Biochemist: The target is the sulfite reductase [NADPH] hemoprotein beta-component from Rhodobacterales.

Target sequence: MPKAFTPKIVTANDLLKGDVIYQTLDGWSRDLADAEVLTDEAHADLRLIEGSQQANSVVGVYLADTQVIDGLPTTTHFRESFRAKGPSNYNHGKQEVA

Starting minibinder: SREARRRALVRRFLRYERILLEIKKEIKKKGVAPQIKKVHDMYMEYFAEYRVVIKKRDEKGLKSLAAFLKSGSVERSFKLISKANQ

Backbone model:
């Protein structure tokens, strides 16, 4: 049986918009909940290779650790948590009410 | 029953192992990028390890095998490896 492997996701930034994106079964999504969870080294390496070949649309492709809670991938490190929240706070001119 | 689930699991294992070996033949015939060959070799090792699990009736290993084959990752990975051999 394969060695223990911390689940991973493939993440990057959109080349044009700079948004944090996550590799899904069908492509890429800004929603961490859509990320394909990779549960063995061979599968993770293969998906990373595939993502790295898309340099015309994504940048900074890497494997990040994830923890699956109730079937949903979550962040396991402060930097990844911060990345996941960054662009979602953008407002289209609305004033924030305290 | 436990025995029915084990037999179904082994049948599924053997089906995927046959596909993995078919891919090996394609790699020998056409070659493939070293990083893809390395990934295929890792799957060969996984299946060899699980074959031992089946032979020894290692119940925790059989549960791991069931999760491994149910995830869909093996089927998706084998398709990608085959595509890279074009």

Structural biologist: The structures and outcomes we discuss are computed rather than measured, so they are plausible but unverified predictions.

Biochemist: What does Ile36Phe do in the binder's second helix?

Structural biologist: It is predicted to be harmful. Ile36 rests against the target's Ile49, and the larger ring reaches Leu46 as well. Elsewhere, binder Val53 gains contact with target Met1, while binder Glu49 loses its hydrogen bond to that residue's backbone. The extra bulk may shift how the helix sits. The starting design remains the template, the best so far, on which each mutant is built.

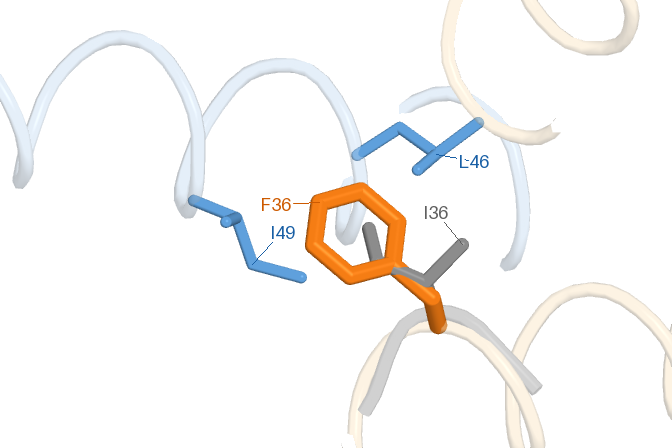
Ile36Phe beside target Leu46 and Ile49, with the old side chain gray, the new one orange and target residues blue. The close-ups each come from a single predicted structure, whose polar contacts are dashed; only those that persist from model to model count as bonds in the text.

Biochemist: And Gly61Leu, in the third helix?

Structural biologist: That is predicted to be very harmful. Gly61 only grazes the target's Met1, and with leucine the binder has no reliable placement. Glycine lacks a side chain, so there may be too little room here for a bulky one.

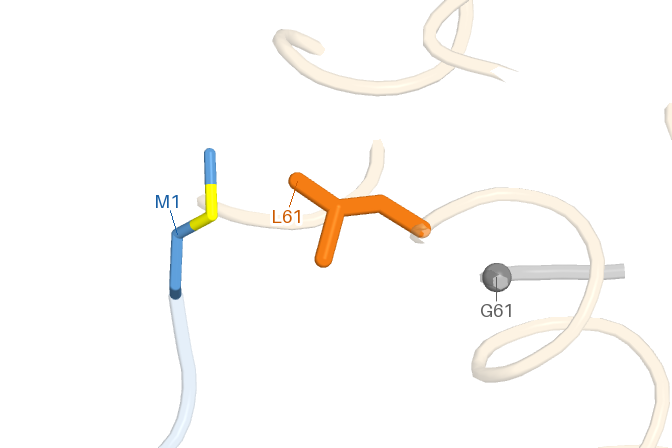
Gly61Leu near target Met1.

Biochemist: How does Glu49Asn/Tyr50Phe fare in the second helix?

Structural biologist: The pair is predicted to be harmful. In the template, Glu49 hydrogen-bonds to the backbone of target Met1, and Tyr50 leans on target Pro2. The mutant gives up a charge and a hydroxyl beside the target's N-terminus, and its binding mode becomes uncertain. Either edit could be responsible.

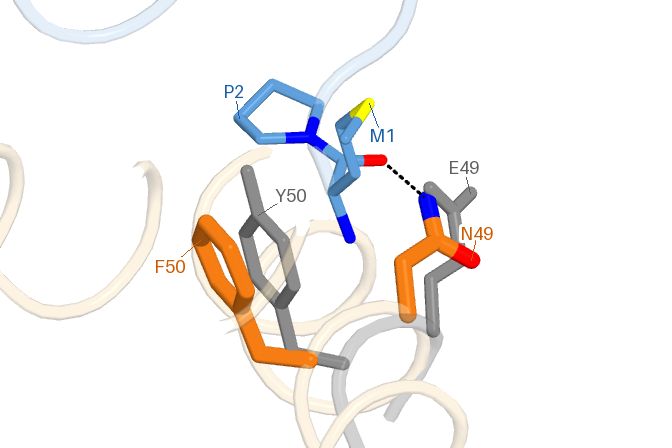
Glu49Asn/Tyr50Phe with target Met1 and Pro2.

Biochemist: What about Glu49Asp alone?

Structural biologist: It is predicted to be harmless, with no clear gain. Aspartate keeps the negative charge and still touches target Met1, but the shorter side chain drops the backbone hydrogen bond. That bond seems dispensable here. The template keeps Glu49.

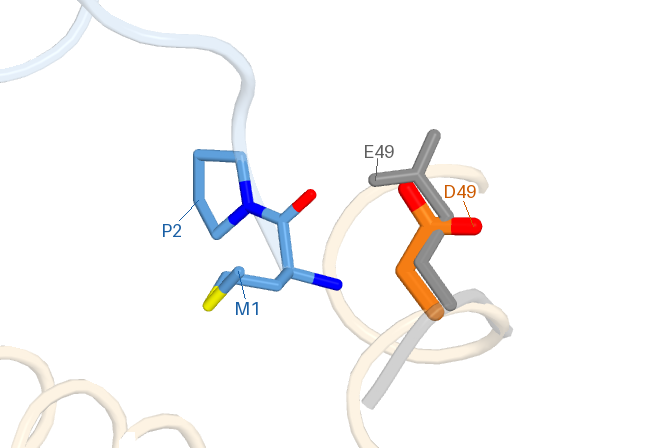
Glu49Asp with target Met1 and Pro2.

Biochemist: What happens with Glu22Arg/Phe68Tyr, in the first and third helices?

Structural biologist: Together they are predicted to be helpful, and this mutant becomes the template. Phe68 hardly reaches the target's Asp40, whereas tyrosine packs against it and forms a hydrogen bond. A hydroxyl is a natural partner for that acidic loop residue. Position 22 makes no lasting target contact before or after, so tyrosine offers the more visible explanation, but the charge reversal could contribute too.

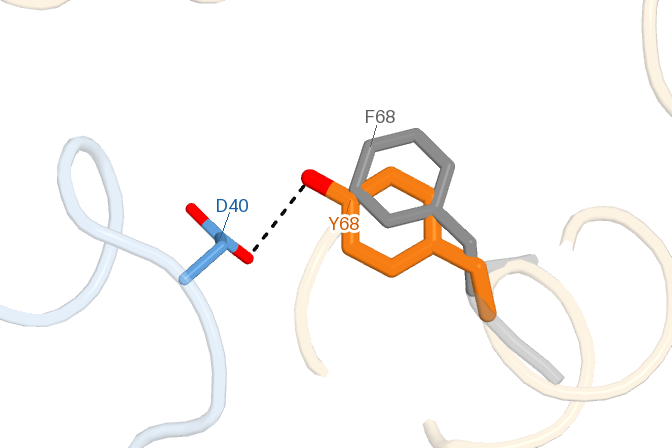
Phe68Tyr beside target Asp40.

Biochemist: How about Ile81Met, in the fourth helix?

Structural biologist: The prediction is that it is harmful. Both side chains lie against target Leu46, but binder Met42 loses its contact with target Asp45. Perhaps the branched, stiffer isoleucine braces the interface better than flexible methionine does. Ile81 stays.

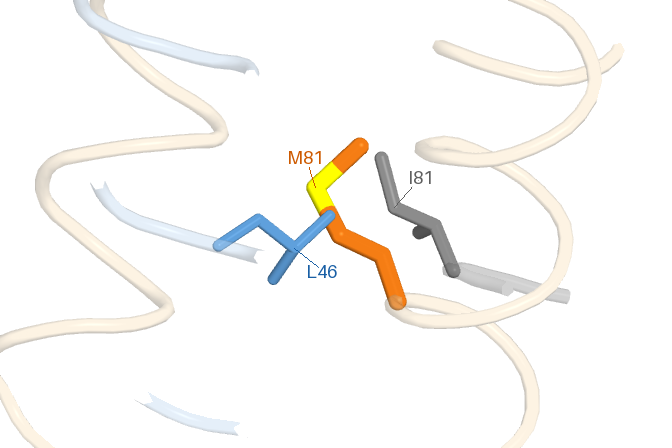
Ile81Met against target Leu46.

Biochemist: What does Glu49Asp do in the current template?

Structural biologist: Here it is predicted to be helpful, and it is carried forward. As before, aspartate touches target Met1 without glutamate's backbone hydrogen bond, so its contacts don't explain the gain. The template now carries Arg22 and Tyr68, which suggests that this edit's value depends on the rest of the binder.

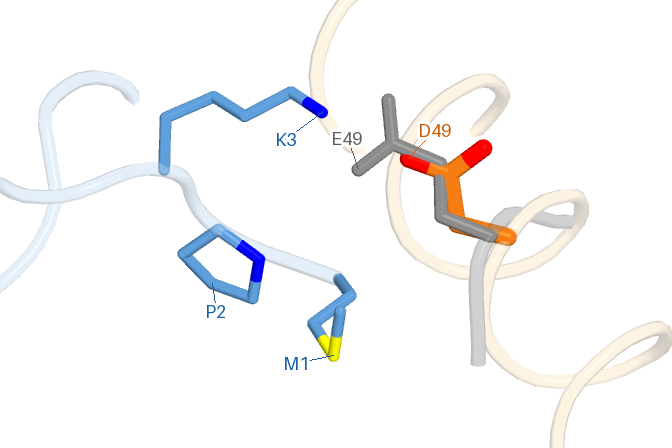
Glu49Asp with target Met1, Pro2 and Lys3.

Biochemist: And Leu80Phe, in the fourth helix?

Structural biologist: This edit is predicted to be helpful, and Phe80 joins the template. Like leucine, it packs against Leu46 and Glu50 on the target's helix, and its longer reach may let it cover them better. A salt bridge also appears between binder Lys38 and target Asp45, so part of the benefit may be indirect.

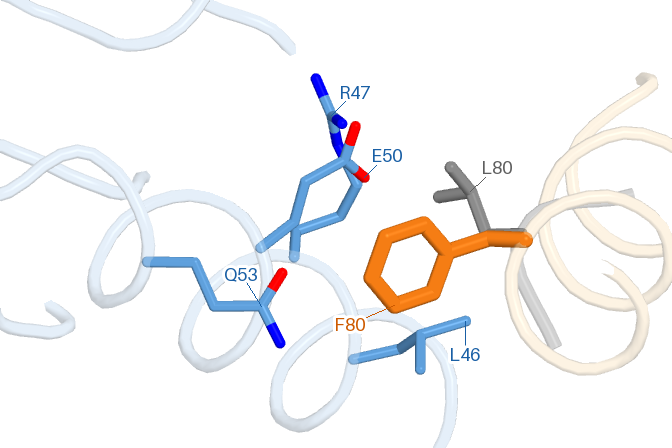
Leu80Phe among target Leu46, Arg47, Glu50 and Gln53.

Biochemist: What if that position changes again, with Phe80Gln?

Structural biologist: Glutamine is predicted to be harmless, about level with phenylalanine. It keeps the packing on target Leu46 and Glu50 and adds a hydrogen bond to Glu50. An aromatic ring therefore seems optional: at this partly greasy, partly charged spot, a polar bond may make up for lost hydrophobic surface. The template retains Phe80.

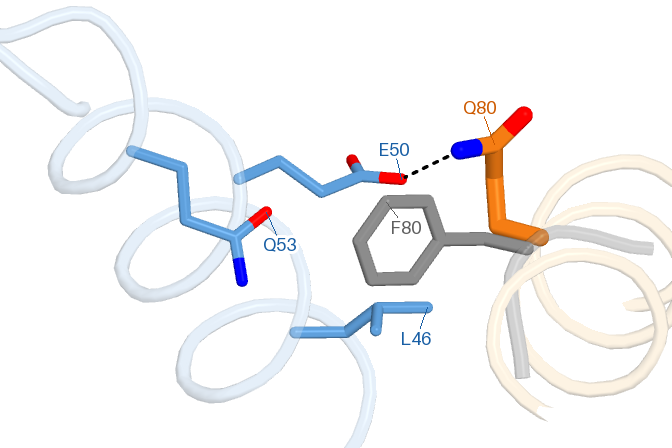
Phe80Gln with target Leu46, Glu50 and Gln53.

Biochemist: What comes of Ser77Gly, in the same helix?

Structural biologist: It is predicted to be severely harmful. Ser77 lightly brushes target His43 and Leu46, and glycine keeps only the faint touch on Leu46. Binder Tyr68 also loses its hydrogen bond to target Asp40. Glycine tends to destabilize helices, so it may loosen this part of the binder, which would explain so large an effect from so small a contact.

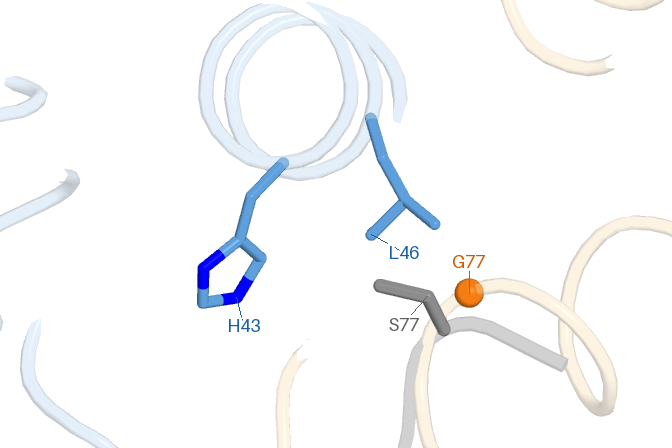
Ser77Gly near target His43 and Leu46.

Biochemist: And Gln35Met, in the second helix?

Structural biologist: That one is predicted to be strongly harmful. Gln35 lies against target Ile49, which might seem a good partner for methionine, yet the mutant finds no dependable position on the target. The contacts don't explain why.

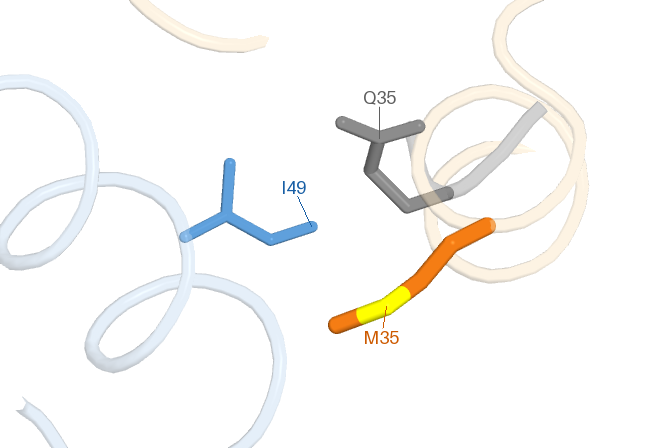
Gln35Met beside target Ile49.

Biochemist: What about Val39Tyr/Phe80His, in the second and fourth helices?

Structural biologist: The combination is predicted to be very harmful. In the template, Val39 nestles among target Ala42, Asp45 and Leu46, while Phe80 covers Leu46 and Glu50. The mutant has no convincing docked arrangement. Since position 80 accepts polar glutamine, I suspect tyrosine crowds the space valine fills, but histidine cannot be ruled out.

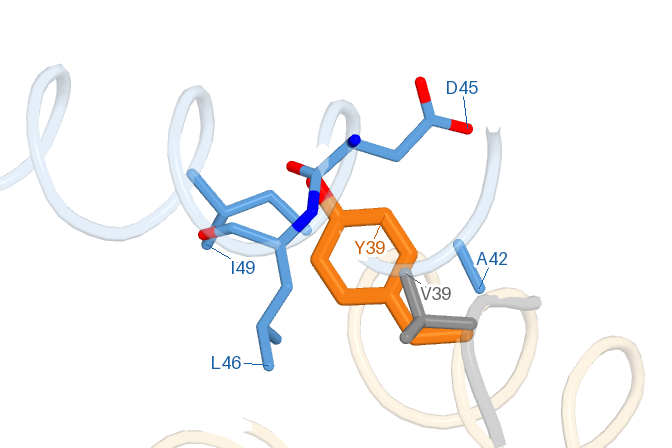
Val39Tyr laid onto the template's pose, with target Ala42, Asp45, Leu46 and Ile49.

Biochemist: How does Tyr68Arg do in the third helix?

Structural biologist: Arginine is predicted to be highly harmful. Tyr68 packs on target Pro2 and Asp40 and hydrogen-bonds to Asp40. Arginine could in principle pair with that acid, but the binder's placement becomes uncertain. The site seems to prefer a rigid ring with a polar tip to a flexible positive charge.

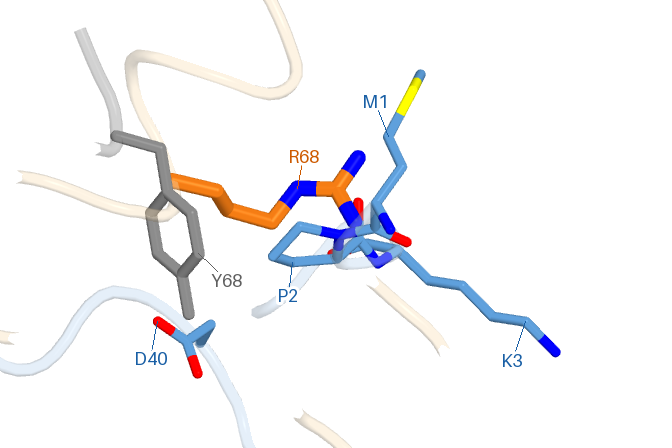
Tyr68Arg laid onto the template's pose, with target Met1, Pro2, Lys3 and Asp40.

Biochemist: And Ser73Asn, in the fourth helix?

Structural biologist: It is predicted to be harmless, leaving things about even. Asparagine rests on target His43 just as serine does. Binder Arg76 loses its salt bridge with target Glu36, which suggests that this bridge is not essential. Ser73 stays in the template.

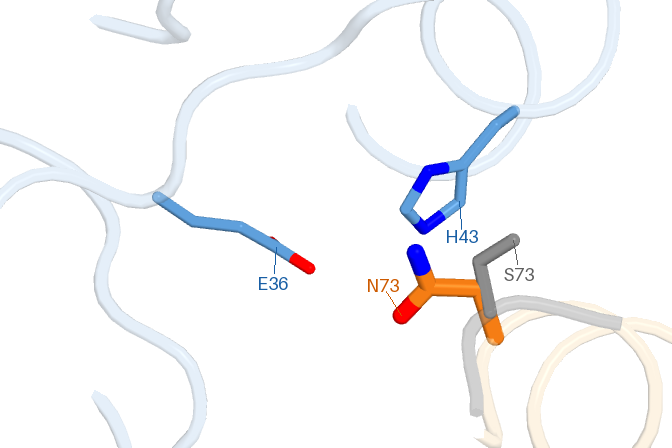
Ser73Asn with target Glu36 and His43.

Biochemist: What happens with Asp49Glu/Tyr68Phe, which restores two starting residues?

Structural biologist: This mutant is predicted to be markedly harmful. Glu49 regains its hydrogen bond to the backbone of target Met1, but binder Tyr46 loses its own backbone hydrogen bond and packing with Met1. Phe68 gives up the contact with target Pro2 and the bond to Asp40, which it now scarcely touches. Arg22 and Phe80 are still present, so Asp49 and Tyr68 appear to matter as a pair, though their shares can't be separated.

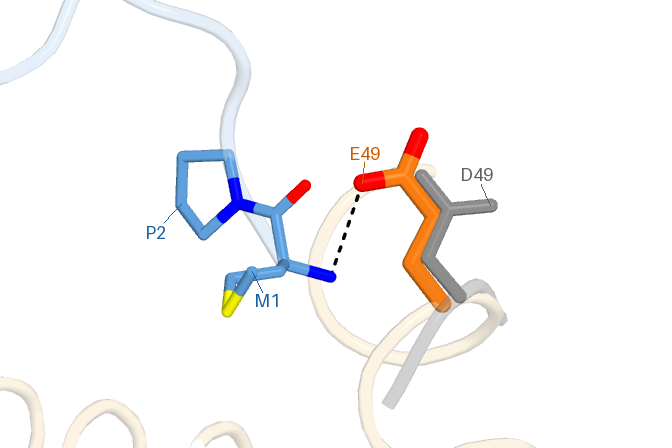
Asp49Glu beside target Met1 and Pro2.

Biochemist: What of Asp49Leu/Ser77Gln, in the second and fourth helices?

Structural biologist: These edits are predicted to be very harmful together. Asp49 normally sits against target Met1, and Ser77 just skims target His43 and Leu46. The mutant settles into no trustworthy orientation. Leucine removes a charge that may suit the target's N-terminus, and glutamine may be too long for serine's place. Either could account for it.

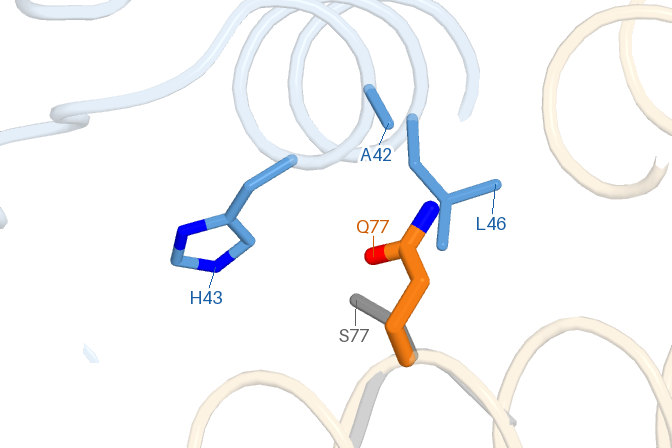
Ser77Gln laid onto the template's pose, with target Ala42, His43 and Leu46.

Biochemist: And Ile36Val/Asp49Arg, both in the second helix?

Structural biologist: The pair is predicted to be severely harmful. The template's Ile36 meets target Ile49 and its Asp49 meets target Met1, but the mutant cannot be placed with confidence. Valine shortens a hydrophobic contact, while arginine brings positive charge near the target's amino terminus and Lys3. Repulsion is plausible, although neither edit is tested alone.

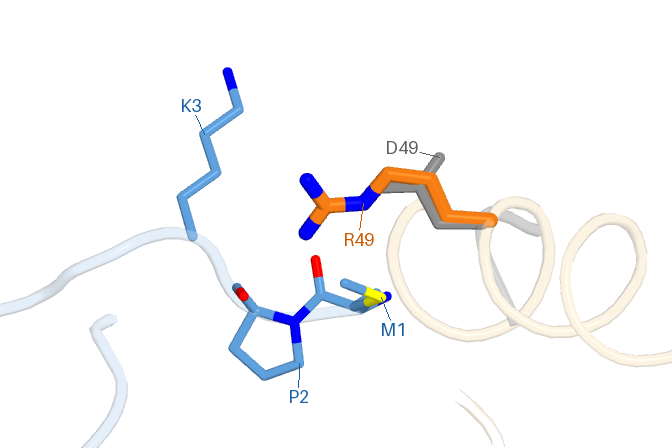
Asp49Arg laid onto the template's pose, with target Met1, Pro2 and Lys3.

Biochemist: Which design comes out best overall?

Structural biologist: The template carrying Glu22Arg/Glu49Asp/Phe68Tyr/Leu80Phe. It is predicted to be far better than the starting design, and its interface is modelled with confidence.

Final sequence: SREARRRALVRRFLRYERILLRIKKEIKKKGVAPQIKKVHDMYMEYFADYRVVIKKRDEKGLKSLAAYLKSGSVERSFKFISKANQ

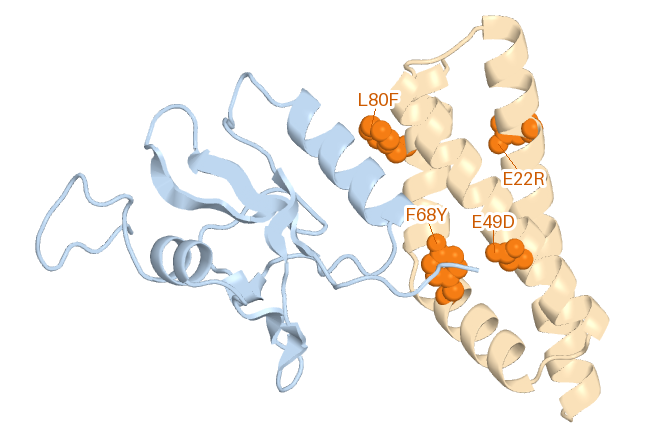
The whole final complex, with the target pale blue, the binder pale orange and the side chains that differ from the start as orange spheres.

Biochemist: So what does this target want from a binder?

Structural biologist: The predictions favor covering two neighboring areas. One is the target's helix from Glu41 to Glu50, whose Ala42, Leu46 and Ile49 offer hydrophobic surface. The binder meets it with aliphatic Ile36, Val39, Met42 and Ile81, along with Gln35 and Tyr43. Position 80 does well with either phenylalanine or glutamine, and Lys38 pairs with target Asp45.

The other area is the target's Met1 and Pro2, together with the loop residue Asp40. Here the predictions favor tyrosines and a short acid on the binder. Tyr68 packs and hydrogen-bonds at Asp40, Tyr50 covers Met1 and Pro2, and Asp49 sits by Met1. Tyr46 links the two areas by bonding to the target's backbone at Met1, Glu41 and Ala42, though no mutant tests it, or Lys38, Met42 and Tyr43, directly.

Biochemist: And what should a binder avoid?

Structural biologist: The predictions disfavor phenylalanine at binder position 36, leucine at 61, methionine at 35 or 81, arginine at 68 and glycine at 77. They also argue against a large ring at 39, a long side chain at 77 and losing the acid at 49, although that evidence comes only from paired edits. Position 73 tolerates either serine or asparagine. Overall, they favor snug hydrophobic side chains along the target's helix, with aromatic rings and well-placed polar groups around its N-terminus and Asp40.